# Mutations in a minibinder against a Francisella tularensis protein

The starting design is a 91-residue minibinder that lays its first helix across a transporter associated domain-containing protein from Francisella tularensis. The structures and outcomes described here all come from computation, with no assay behind them.

Target sequence: NIVKMTDDKYILDATTTIEDFNEYFATSIDDNSDNDTIAGMIIQTLECLPQKGDSIVVDGLKFTVQEADNRKIIKILV

Starting design: SILLNRLKRKSTAFWLFINNGQSAKAIKKQHKRVLKVIKEIKKSEKSSKRAVRVAKKVKILAKKLLKYGLGENKPPEIGDKIFNKIMSLFN

A model of the two together, with the target as the first chain:
């Protein structure tokens, strides 16, 4: 799920839904039918195999792949 | 070509959605995005015979990948085999 590391730094499990993220952080990231999770949002934007350190910016927030394997994202840093 | 690179990227995103626990609805939508690019390749006057041939083969394999992705039992080797075959078409 969501693990607070510091006031400015959180680690998300890749299964974190956009809805749960928005609720936890009081954000309004678009929760449409195109993707269901933060990982899906990253994949939709990158359209390539994710590697540690890859990042996207959505609504002023930077999402960085913290852990991934050859098939999926495992952990995301915010 | 631009359209073939787009097909490769959409196919990769489609496979990754299957692997990253997206819903059946989200997976089906990615499949539709792959099909849209295939239609563009087939319609474009600028597409080579090779590009059209690749698009047709990707269409067949993407349908297999969709069936795999929507299935109850998803052994990773099967999904990887289908995706690797798709990727080999772009070499």
């Amino acid at each position: 799920n969501i693990v607070k590391m510091t006031d400015d730094k959180y680690i998300l499990d890749a299964t974190t839904t956009i809805e749960d993220f928005n609720e936890y952080f009081a954000t309004s990231i678009d929760d449409n039918s195109d993707n269901d999770t933060i990982a899906g949002m990253i994949i939709q934007t990158l359209e390539c195999l994710p590697q540690k350190g890859d990042s996207i910016v959505v609504d002023g927030l930077k999402f960085t792949v913290q852990e991934a394997d050859n098939r999926k994202i495992i952990k995301i840093l915010v | 070509s631009i359209l073939l690179n787009r097909l490769k990227r959409k196919s990769t995103a489609f496979w990754l959605f299957i692997n990253n626990g997206q819903s059946a609805k989200a997976i089906k939508k990615q499949h539709k995005r792959v099909l849209k690019v295939i239609k563009e390749i087939k319609k474009s006057e600028k597409s080579s015979k090779r590009a059209v041939r690749v698009a047709k083969k990707v269409k067949i394999l993407a349908k297999k990948l969709l069936k795999y992705g929507l299935g109850e039992n998803k052994p990773p080797e099967i999904g990887d085999k289908i995706f690797n075959k798709i990727m080999s078409l772009f070499n």

Along binder helix 1, R9 and K10 pair with target E47, L16 rests on target I43, L49 and P50, and F17 lies against target G40, I43 and Q44. Binder N19 and N20 hydrogen-bond to the target backbone at R71 and I73. The following loop and helix 2 meet target S33, D34, D36, T37 and Q44, while helix 4 reaches target R71. Each design is compared with its parent, the best design up to that point.

## K10Y + L16I

K10Y + L16I is predicted to impair binding severely. Tyrosine lacks the charge that paired binder K10 with target E47, and isoleucine branches closer to the backbone than leucine. No reliable pose emerges, so neither mutation can be singled out.

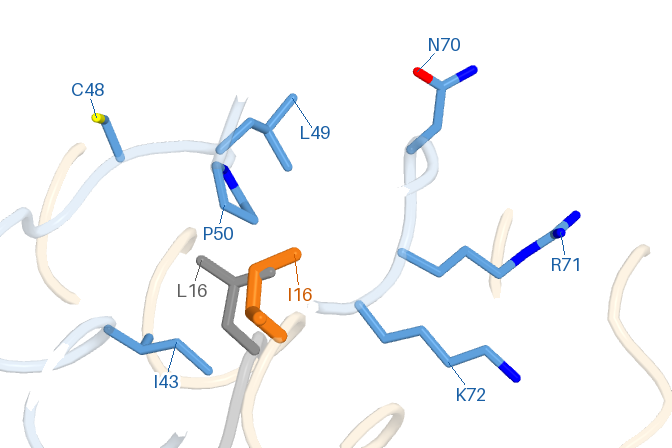
L16I near target I43, L49 and P50, with the old side chain gray, the new one orange and target residues blue. These views use one predicted model apiece and draw its polar contacts as dashes; some don't hold up in repeat predictions, and the text doesn't count them.

## R9K + N19D

The calculation strongly disfavors R9K + N19D. Binder K9 still touches target E47 but loses arginine's salt bridge and its hydrogen bond to the target L46 backbone. Binder D19 trades a backbone hydrogen bond at target R71 for a salt bridge. Charge pairing alone apparently cannot replace these bonds.

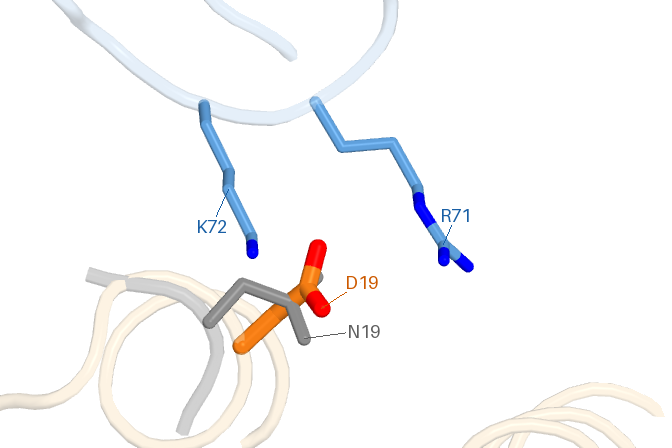
N19D beside target R71 and K72.

## A26S + P76E

A26S + P76E is predicted to improve binding. In binder helix 2, serine's hydroxyl hydrogen-bonds to target D36 and the D34 backbone, which alanine only grazed. In helix 4, glutamate adds a salt bridge to target R71. Either gain could outweigh the lost bond between binder N19 and the target backbone. This design becomes the parent.

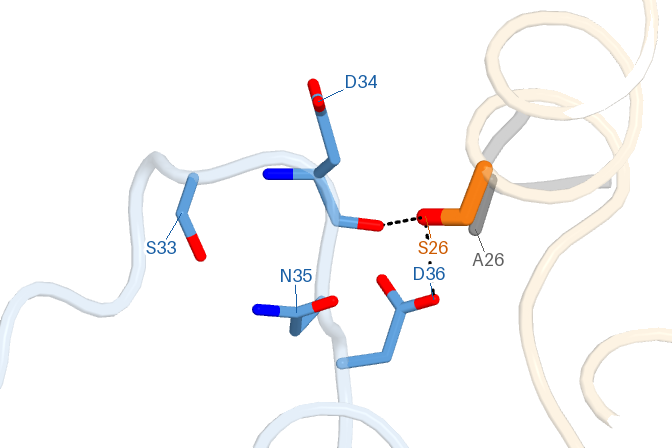
A26S beside target S33, D34 and D36.

## S26A + G71S + N73D + I78K

S26A + G71S + N73D + I78K is disfavored by the calculation. Returning to alanine removes both hydrogen bonds of binder S26. The other three positions make no lasting target contact, so the hydroxyl is the likeliest explanation, although it is not tested alone.

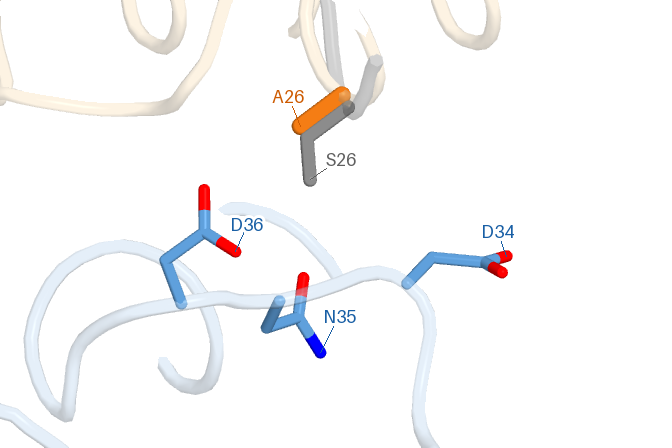
S26A beside target D34 and D36.

## R6E + W15Y

The calculation favors R6E + W15Y. Binder W15 only brushed target R71 in the parent, whereas the smaller tyrosine settles against target L49, and binder N19 now hydrogen-bonds to both the backbone and side chain of R71. Binder E6 sits near the like charge of target E47, which offers no evident benefit. Both mutations pass into the new parent.

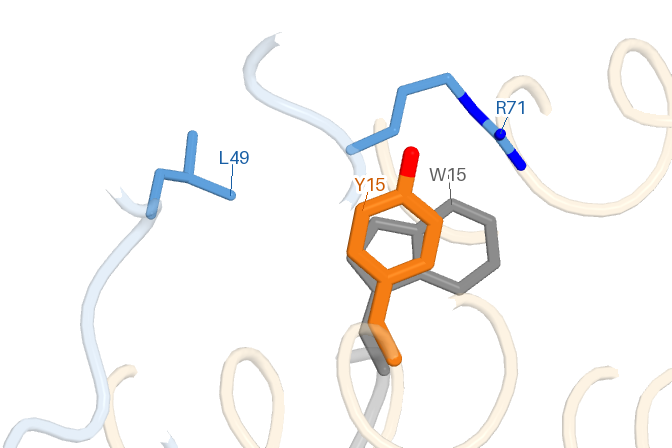
W15Y with target L49 and R71.

## R9Q + L16N + N19Q + Q22I

R9Q + L16N + N19Q + Q22I brings a large predicted loss of binding and leaves the pose uncertain. The binder gives up a charge facing target E47, a hydrophobic side chain on target I43 and L49, and the amide that bonded to target T37, while the side chain at 19 lengthens. Their separate costs are unknown.

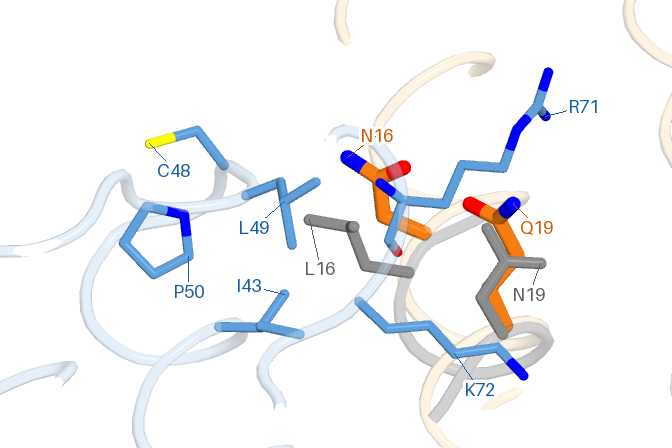
L16N and N19Q near target I43, L49 and R71.

## F17L + G21D + A24K + L61N

Binding is predicted to improve with F17L + G21D + A24K + L61N. Binder L17 covers the same target G40, I43 and Q44 as phenylalanine, and the other three positions stay off the interface. Binder S23 gains hydrogen bonds to target D36, perhaps because the neighboring mutations adjust its loop. All four are carried forward, with the credit unresolved.

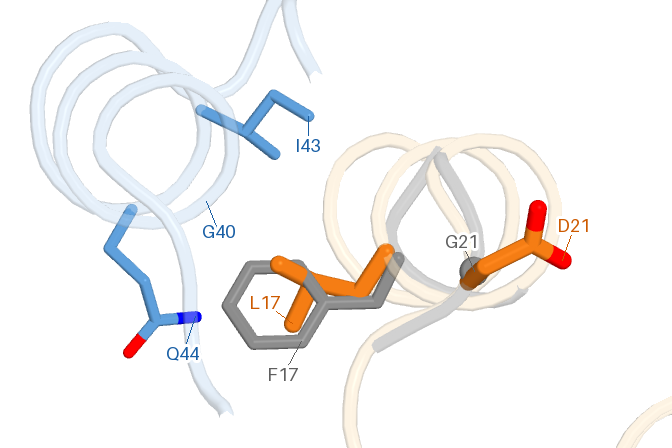
F17L and G21D, with target G40, I43 and Q44.

## L16Y + Q22E + E76R + D80S

L16Y + Q22E + E76R + D80S is heavily disfavored by the calculation. Binder Y16 loses leucine's contact with target P50, and binder E22 brings a negative charge near target D36. Both helix 4 salt bridges to target R71 disappear, with binder R76 now presenting a like charge. Electrostatic mismatch probably contributes on both flanks.

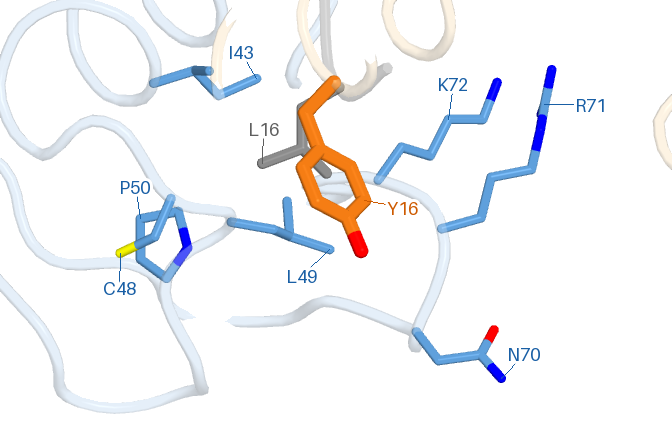
L16Y among target I43, L49, P50 and R71.

## K10R + L16F

With K10R + L16F, predicted binding falls sharply. Binder F16 touches more of the target than leucine, reaching N70 and K72, but binder R10 scarcely meets target E47 and binder R9 loses its salt bridge and backbone bond. The larger ring may displace helix 1, though the arginine could also be responsible.

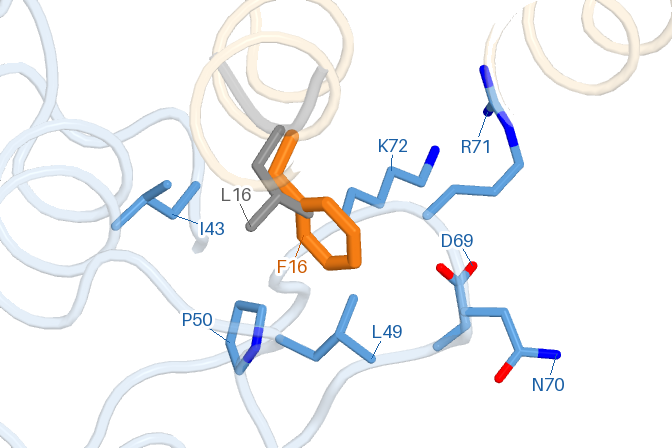
L16F among target I43, L49, P50, N70, R71 and K72.

## Q22E + E76P

Q22E + E76P is predicted to impair binding. Binder E22 keeps a hydrogen bond to the target T37 side chain but loses the backbone one and approaches the acidic target D36. Proline at binder 76 forfeits a salt bridge to target R71. Both plausibly worsen the charge match.

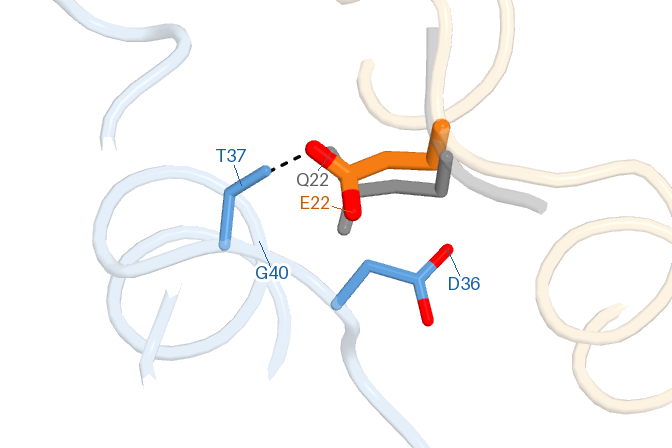
Q22E beside target D36, T37 and G40.

## R9Q + L17F + R33I + D80R

The calculation weighs heavily against R9Q + L17F + R33I + D80R. Binder F17 keeps leucine's contacts, but the other mutations strip away polar links: binder 9 to target L46 and E47, binder 33 to target Q44, and binder 80 to target R71. These losses explain the result more readily than the ring does.

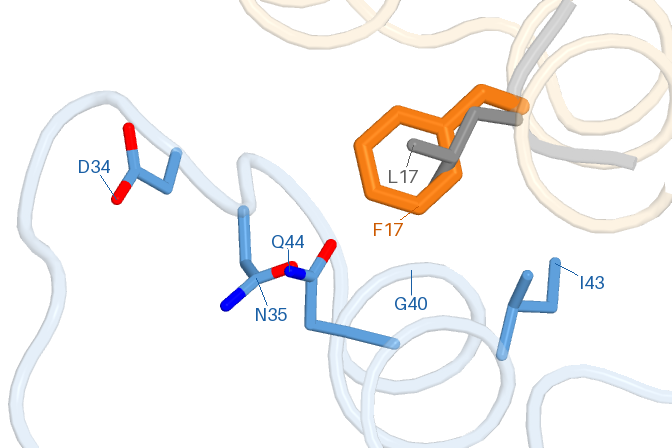
L17F against target G40, I43 and Q44.

## Y15T + F83V

Y15T + F83V is disfavored by the calculation. Binder Y15 lay against target L49 and binder F83 just reached it, while neither smaller replacement holds any target contact. The cost probably comes from uncovering this hydrophobic residue.

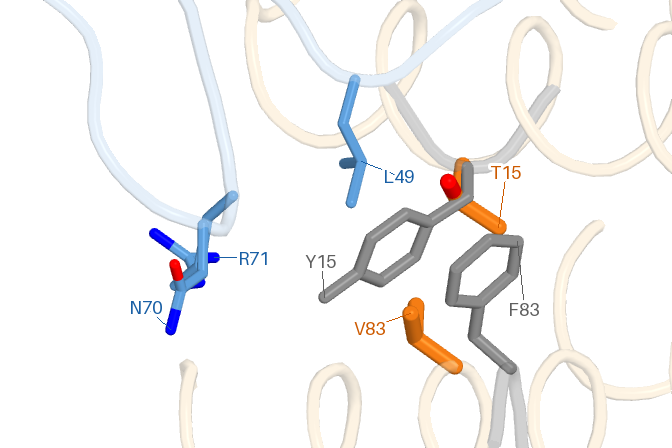
Y15T and F83V near target L49 and R71.

## N20W + E76Q

A severe loss of binding is predicted for N20W + E76Q, with no dependable pose. Binder N20 fitted against target I43, K72 and I73 and bonded to the I73 backbone, a site where tryptophan may be too large. Binder Q76 also lacks the charge that paired with target R71.

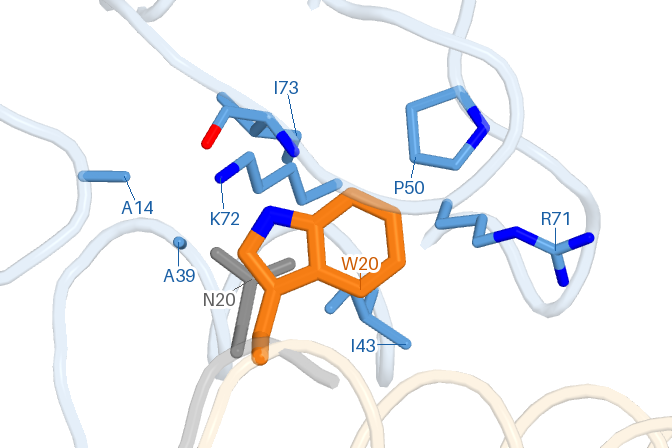
N20W near target I43, K72 and I73.

## N19L + D80G

N19L + D80G is predicted to impair binding greatly. Binder L19 still lies against target R71 but cannot form asparagine's hydrogen bonds, and binder G80 gives up a salt bridge to the same residue. Nonpolar contact seems a poor substitute here, and glycine may also loosen helix 4.

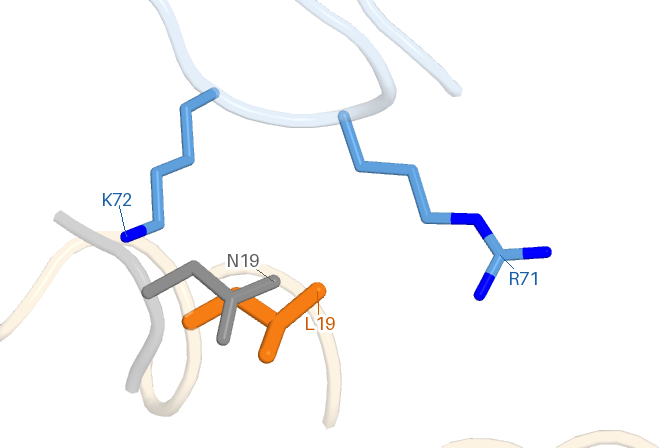
N19L beside target R71 and K72.

## Y15W + L16Y

The calculation strongly disfavors Y15W + L16Y. Binder W15 leaves target L49, while binder Y16 keeps leucine's contacts and adds target C48. Binder N19 loses its backbone bond to target R71, and binder K10 no longer rests on target E47, suggesting that the added bulk shifts helix 1.

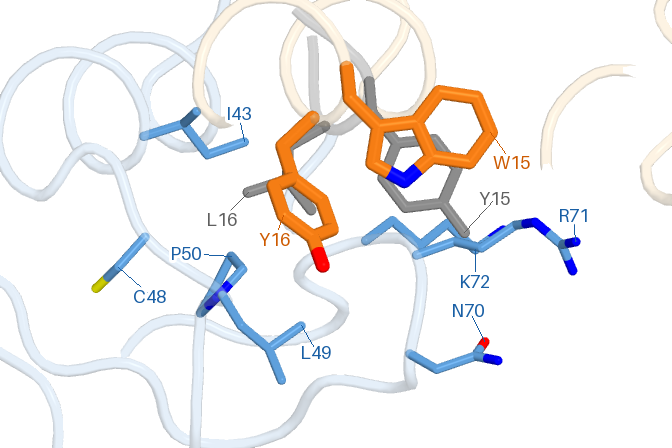
L16Y and Y15W near target I43, C48, L49 and R71.

## R9H + Y68E

Predicted binding drops steeply with R9H + Y68E. Shorter and mostly uncharged, binder H9 touches target E47 without the salt bridge or the bond to the target L46 backbone. Binder Y68 only skimmed target R71, so the loss of arginine is the likelier cause.

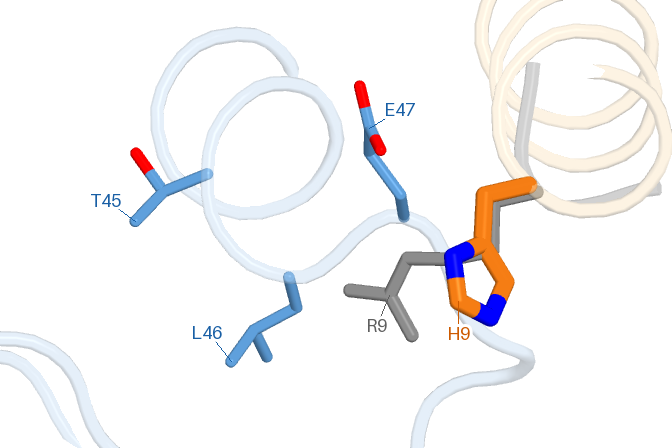
R9H beside target T45, L46 and E47.

## L17D + F83R

L17D + F83R is strongly disfavored by the calculation, which finds no trustworthy pose. Aspartate puts a charge where binder L17 covered target G40, I43 and Q44, and arginine puts another near target L49. Both largely nonpolar sites probably suit charges poorly.

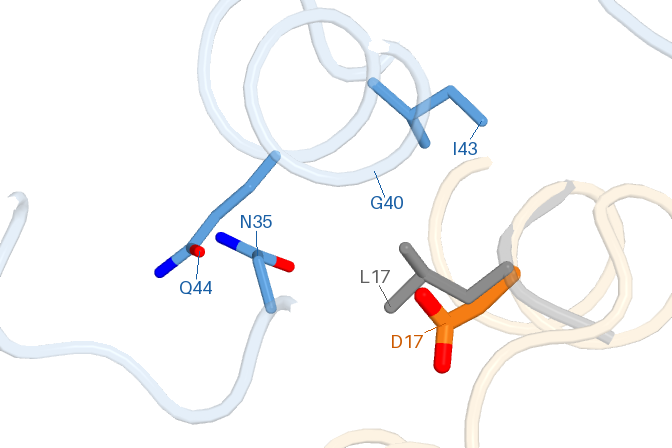
L17D near target G40, I43 and Q44.

## Y15D + L16I

Y15D + L16I is predicted to impair binding substantially. Binder D15 leaves target L49 for a salt bridge with target R71, while binder I16 loses contact with R71 and binder N19 loses both hydrogen bonds to it. The new charge pair appears not to repay the contacts lost around it.

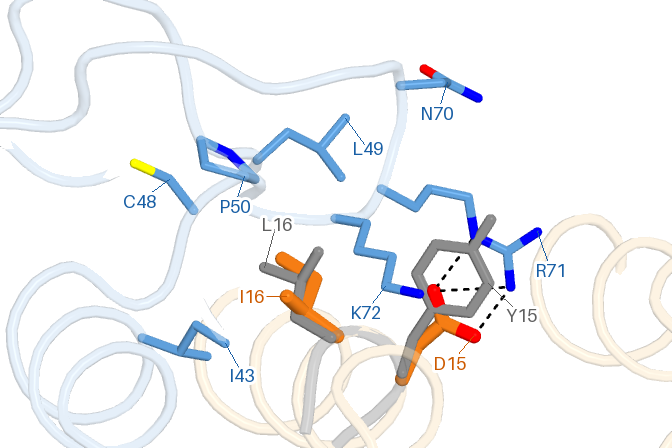
L16I and Y15D near target I43, L49, P50 and R71.

## The final design

The best design overall combines A26S + P76E, R6E + W15Y and F17L + G21D + A24K + L61N. It is predicted to bind far better than the starting design, and its modelled interface is confident.

Final design: SILLNELKRKSTAFYLLINNDQSKKSIKKQHKRVLKVIKEIKKSEKSSKRAVRVAKKVKINAKKLLKYGLGENKPEEIGDKIFNKIMSLFN

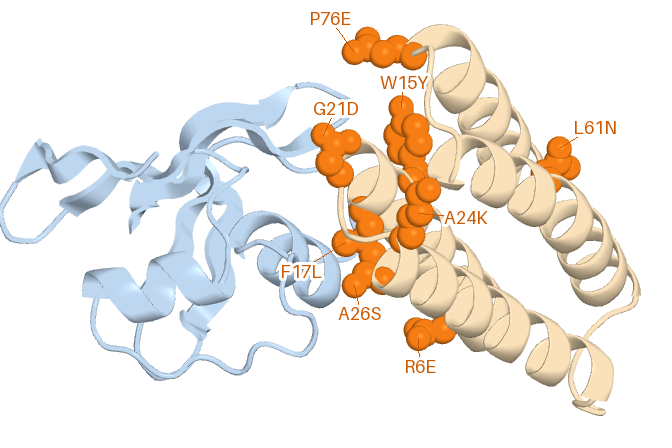
The whole final complex, with the target pale blue, the binder pale orange and side chains that differ from the start as orange spheres.

## What the target asks of a binder

The predictions favor a compact hydrophobic center on binder helix 1, although mutations were always made in groups and single-position preferences are inferred. Leucine suits binder 16, over target I43, L49 and P50: every design with isoleucine, asparagine, phenylalanine or tyrosine there fares far worse. Binder 17 accommodates leucine or phenylalanine against the target helix, and tyrosine at binder 15 covers target L49.

Around this center, the calculation favors precisely placed polar groups. Arginine at binder 9 reaches both target E47 and the L46 backbone, as lysine, glutamine and histidine do not, and binder K10 adds a second salt bridge. Asparagines at binder 19 and 20 bond to the target backbone at R71 and I73, while binder E76 and D80 pair with the R71 side chain. Neutral hydrogen-bonding residues at binder 22, 23 and 26 suit the target loop around D36 and T37, and binder Q30 and R33 bond to target Q44.

The predictions discourage extra bulk at binder 16 or 20, charge at binder 15 or 17, an acid at binder 22, and basic residues in place of the helix 4 acids. They also caution against trading a hydrogen bond to the target backbone for a new salt bridge or wider packing.